# A Nanobody Against Katanin p60, Mutant by Mutant

Our target was katanin p60 ATPase-containing subunit A1-like.

Target sequence: MSANVAEICENTKMGREYALLGNYDTSLVYYQGVIQQIQKLLTSIKDPTRKQKWQQVRQEIATEYEHVKDISSTLASFKADNARSEYRSPLGGFHENEEPTRDPDVWPPPTPVEHR

Starting nanobody sequence: QVQLVESGGGSVQAGGSLRLSCAASGQTSSIKAFGWFRQAPGKEREGVAALIVPVGVTYYADSVKGRFTVSLDNAKNTVYLQMNSLKPEDTALYYCAAGVRLSTSALEPDLYDYWGQGTQVTVSA

Every structure and binding effect here was predicted by computer rather than measured.

## CDR2 and CDR3 along the target helix

The first mutant, V57T+T104P (numbered sequentially along the chain), was predicted to strengthen binding. In the nanobody's CDR2, Val57 had rested against target Gln32, Gly33 and Gln36. Threonine has a similar shape but adds a hydroxyl, and it formed hydrogen bonds to the backbone of target Val29 and Gly33. In CDR3, Pro104 kept the old contacts with target Leu28 and Val29 and traded Gln32 for Asp25. Either mutation could have supplied the gain, and both entered the running best.

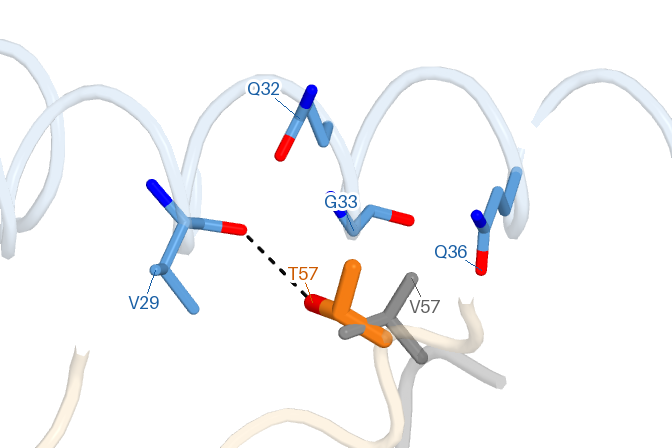
V57T beside target Val29, Gln32, Gly33 and Gln36, with the old side chain gray, the new one orange and target residues blue. In every panel, a dashed line is a polar contact in that particular model; the discussion ignores those that don't recur across predictions.

With V55T, predicted affinity decreased sharply. The nanobody's Val55 had leaned on target Tyr30, and the mutant could not be placed reliably on the target. Notice that this was the same valine-to-threonine swap: here, perhaps, the hydroxyl spoiled a nonpolar contact without finding a partner.

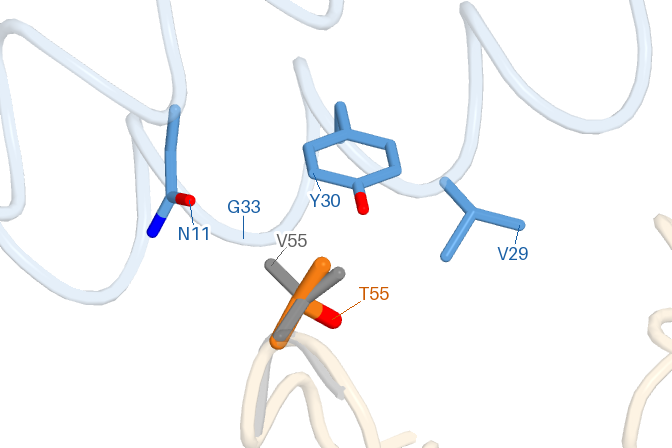
V55T, overlaid on the earlier pose, near target Asn11, Val29, Tyr30 and Gly33.

Y59H+L102Q was expected to be a much weaker binder. The nanobody's Tyr59 had both packed against and hydrogen-bonded to target Gln32, while its Leu102 touched target Thr26. No dependable complex emerged. Histidine may have been too short, or glutamine too polar, but we could not separate the two.

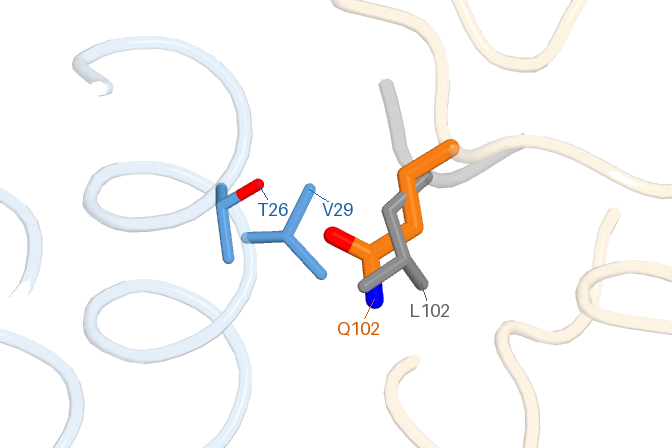
L102Q, overlaid on the earlier pose, near target Thr26 and Val29.

Next came V55L+P104R, predicted to be severely damaging. It changed the branching of the side chain facing target Tyr30 and replaced the compact proline lying against target Asp25, Leu28 and Val29. You might expect arginine to welcome a nearby aspartate, but no convincing binding mode appeared. Its bulk and charge may have suited that largely nonpolar spot poorly.

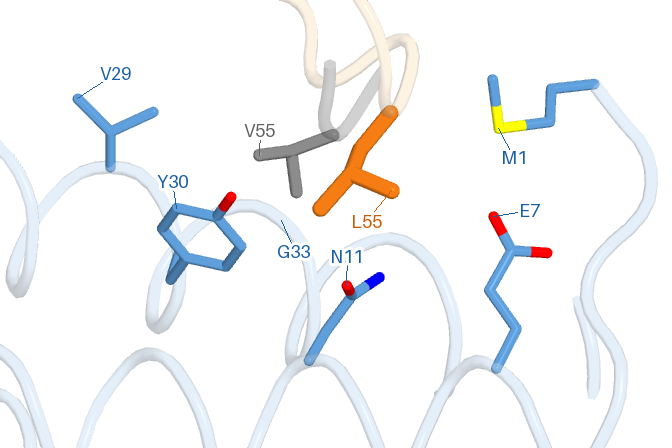
V55L, overlaid on the earlier pose, with target residues including Asn11, Val29 and Tyr30.

## Around target Tyr30, Gln32 and Gln36

T58S+Y59L was predicted to weaken binding. The nanobody's Ser58 kept the backbone hydrogen bond to target Gln36 but lost the additional bond threonine had made. Its neighbor Leu59 gave up target Gln32 and only grazed Gln36. Contacts shifted elsewhere too: despite some new packing, the nanobody's Ile52 and Thr57 both let go of target Val29, suggesting that the disturbance had spread.

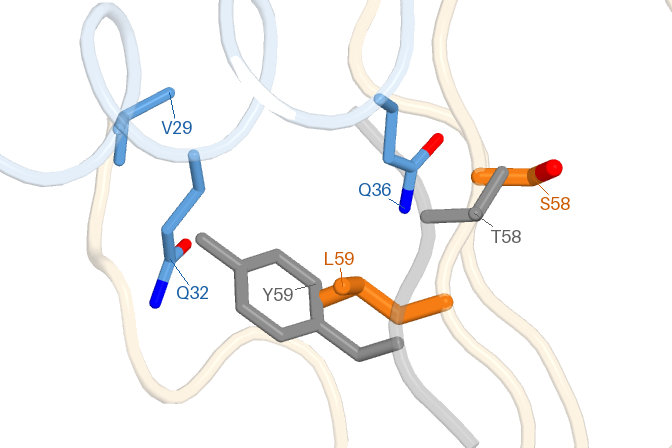
T58S+Y59L with target Val29, Gln32 and Gln36.

V53P+T58P was predicted to destabilize the complex greatly. The nanobody's Val53 had made no lasting contact, whereas its Thr58 had bonded to target Gln36. Proline lacks a backbone amide hydrogen and restricts the chain, so either mutation could have distorted CDR2, though we had no trustworthy structure to check.

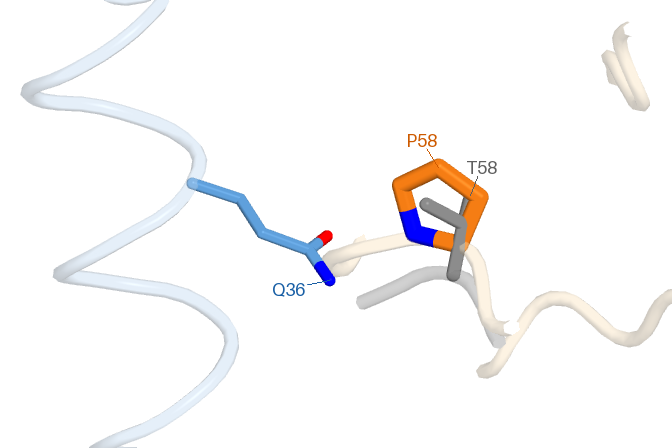
T58P, overlaid on the earlier pose, beside target Gln36.

V55I was predicted to be tolerated, with essentially no change. Isoleucine kept the contact with target Tyr30 and added Val29. Like valine, it is both nonpolar and branched at the beta carbon, a combination that threonine and leucine lack and that this position may prefer. The running best kept valine.

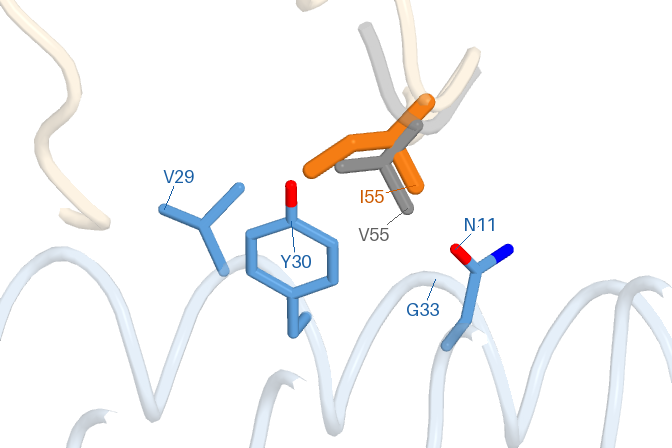
V55I among target Asn11, Val29, Tyr30 and Gly33.

For T57N, predicted affinity fell steeply. The nanobody's Thr57 had nestled against target Gln32 and Gly33 while bonding to the helix backbone, and with asparagine no clear docking arrangement remained. Asparagine can form hydrogen bonds too, so the likely lesson was about shape: threonine's short, branched side chain probably fitted the space over the glycine better.

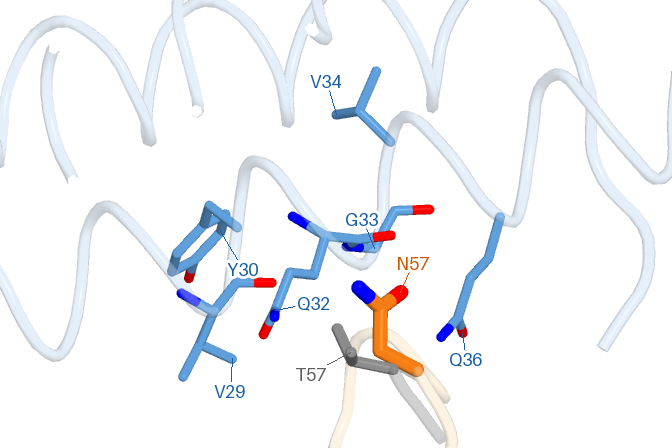
T57N, overlaid on the earlier pose, with target residues including Val29, Gln32 and Gly33.

Y59L+P104K was expected to be a far weaker binder. It removed both the tyrosine that held target Gln32 and the proline that lay against target Asp25, Leu28 and Val29. The nanobody's placement became uncertain, and either loss could have contributed.

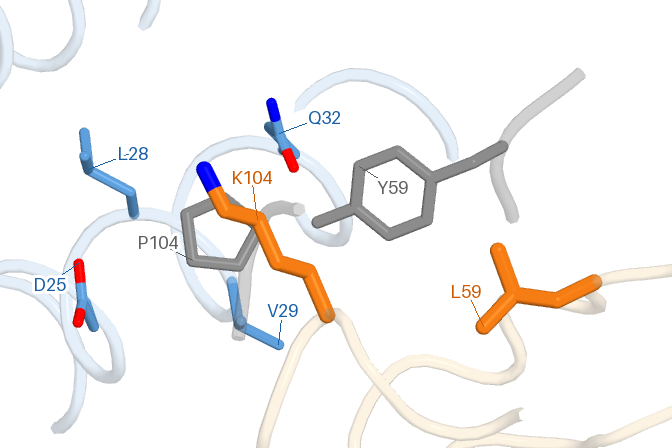
Y59L+P104K, overlaid on the earlier pose, near target Asp25, Leu28, Val29 and Gln32.

## Around target Val29

I52M+D110G was predicted to strengthen binding greatly, and both mutations joined the running best. The nanobody's Met52 lay against target Val29, as isoleucine had, and its position 110 made no persistent contact before or after. Target Val29 also gained the nanobody's Leu102 as a partner and lost its Pro104. These small shifts did not explain so large a gain. A more adaptable methionine or a freer CDR3 was possible, but neither mutation was tried alone.

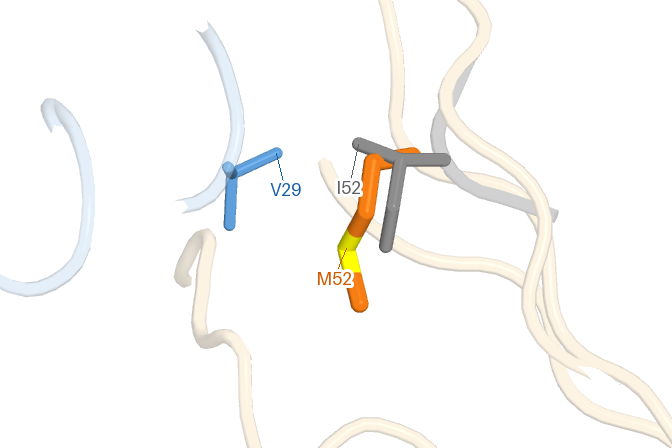
I52M beside target Val29.

On this new background, V55I again left predicted affinity about the same. Valine now touched target Asn11 and Tyr30, and isoleucine added Gly33. Once more, extra contact brought no evident benefit, and valine stayed.

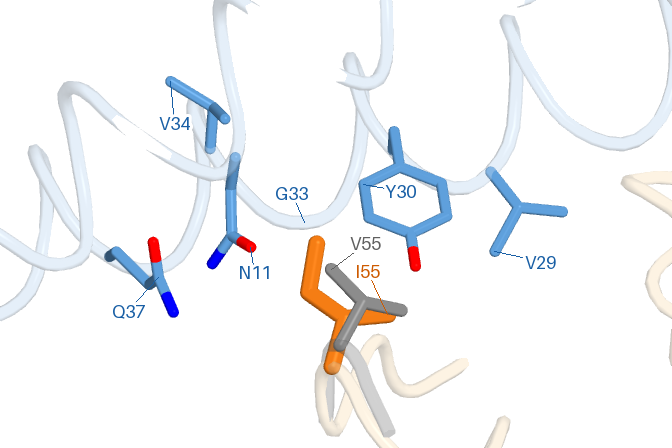
V55I with target residues including Asn11, Tyr30 and Gly33.

## CDR3 near target Asp25 and Thr26

S103N+P104L was predicted to be highly damaging. The nanobody's Ser103 had only brushed target Asp25 and Val29, and asparagine gained a hydrogen bond to Asp25. Next door, Leu104 kept target Leu28 but left Asp25 for Val29 and Gln32. The contacts alone did not account for the loss. Every mutant that replaced Pro104 fared badly, hinting that its ring helped shape the loop, although each carried a second mutation.

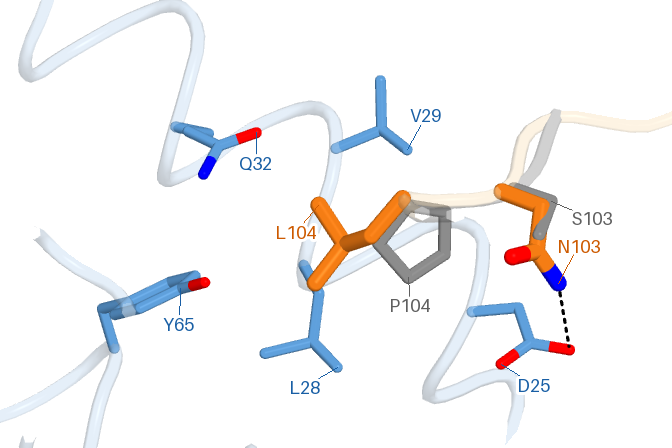
S103N+P104L with target Asp25, Leu28, Val29, Gln32 and Tyr65.

L102A was predicted to stabilize the complex and became the running best. Leucine had touched target Thr26 and Val29. Alanine kept only Val29, while the nanobody's Ser103 now settled against target Asp25. Here we could credit a single mutation, and a plausible reading was that trimming the side chain let the loop sit closer.

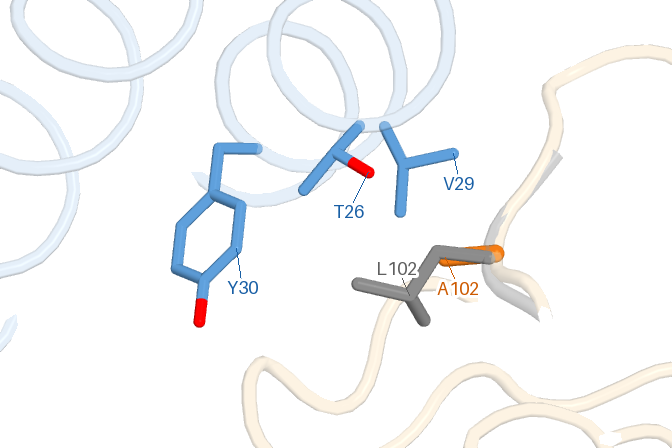
L102A near target Thr26, Val29 and Tyr30.

## The target's Gln36 and Gln32

T58Q was predicted to be neutral and was not carried forward. Glutamine preserved the backbone hydrogen bond to target Gln36 and dropped the additional one. This suggested that the backbone bond mattered more, and that Y59L may have been the costlier half of T58S+Y59L.

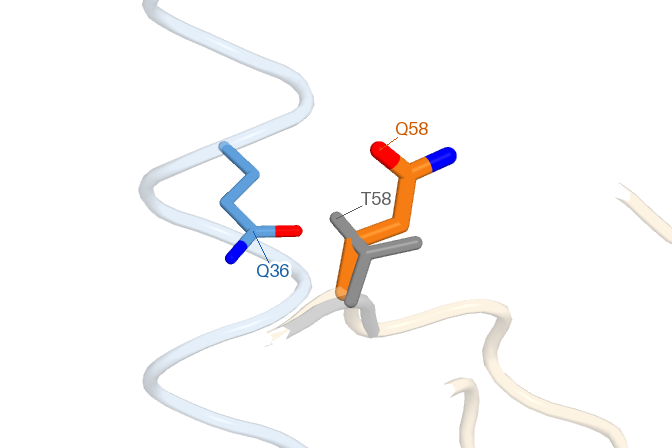
T58Q beside target Gln36.

Y59W+S103N was predicted to weaken binding drastically. The nanobody's Tyr59 had held target Gln32, its Ser103 had rested on target Asp25, and the mutant found no reliable fit. Tryptophan is bulkier than tyrosine and lacks its hydroxyl, but S103N had also appeared in an earlier poor mutant, so both remained suspects.

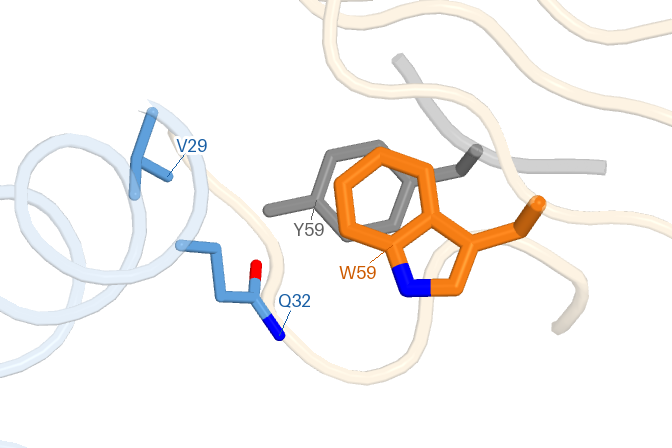
Y59W, overlaid on the earlier pose, near target Val29 and Gln32.

## The interface as a whole

The overall best design carried I52M+V57T+L102A+T104P+D110G. It had a confidently modelled interface and was expected to be a far stronger binder than the starting nanobody.

Final sequence: QVQLVESGGGSVQAGGSLRLSCAASGQTSSIKAFGWFRQAPGKEREGVAALMVPVGTTYYADSVKGRFTVSLDNAKNTVYLQMNSLKPEDTALYYCAAGVRASPSALEPGLYDYWGQGTQVTVSA

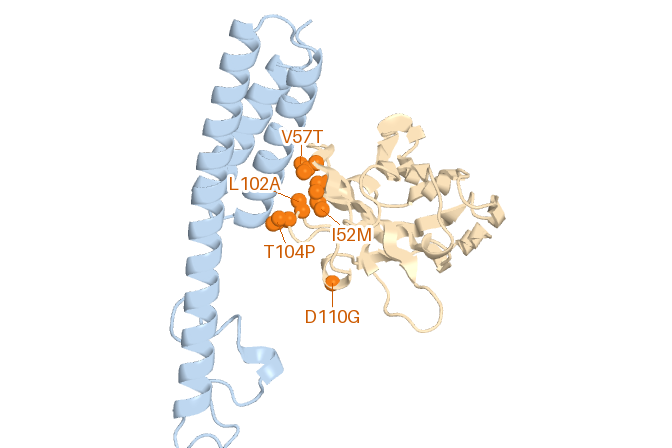
The final complex, with the target pale blue, the nanobody pale orange and side chains that differ from the start as orange spheres.

So what did this target want? In CDR2, the predictions favored threonine at 57, bonding to the backbone of target Val29 and Gly33, and tyrosine at 59, holding target Gln32. Between them, position 58 offered a backbone hydrogen bond to target Gln36, with either threonine or glutamine. A nonpolar, beta-branched valine or isoleucine at 55 suited target Tyr30. Methionine at 52 covered target Val29, though it shared its credit with the nanobody's Gly110.

In CDR3, the predictions favored compact residues: Ala102 against target Val29, Ser103 against target Asp25, and Pro104 against target Asp25 and Leu28.

They argued most directly against threonine at nanobody position 55 and asparagine at 57. From paired mutations only, they also discouraged replacing Tyr59 or Pro104, placing glutamine at 102 or asparagine at 103, and putting prolines at 53 and 58. On this helical surface, the predictions favored close fit over simply adding contacts.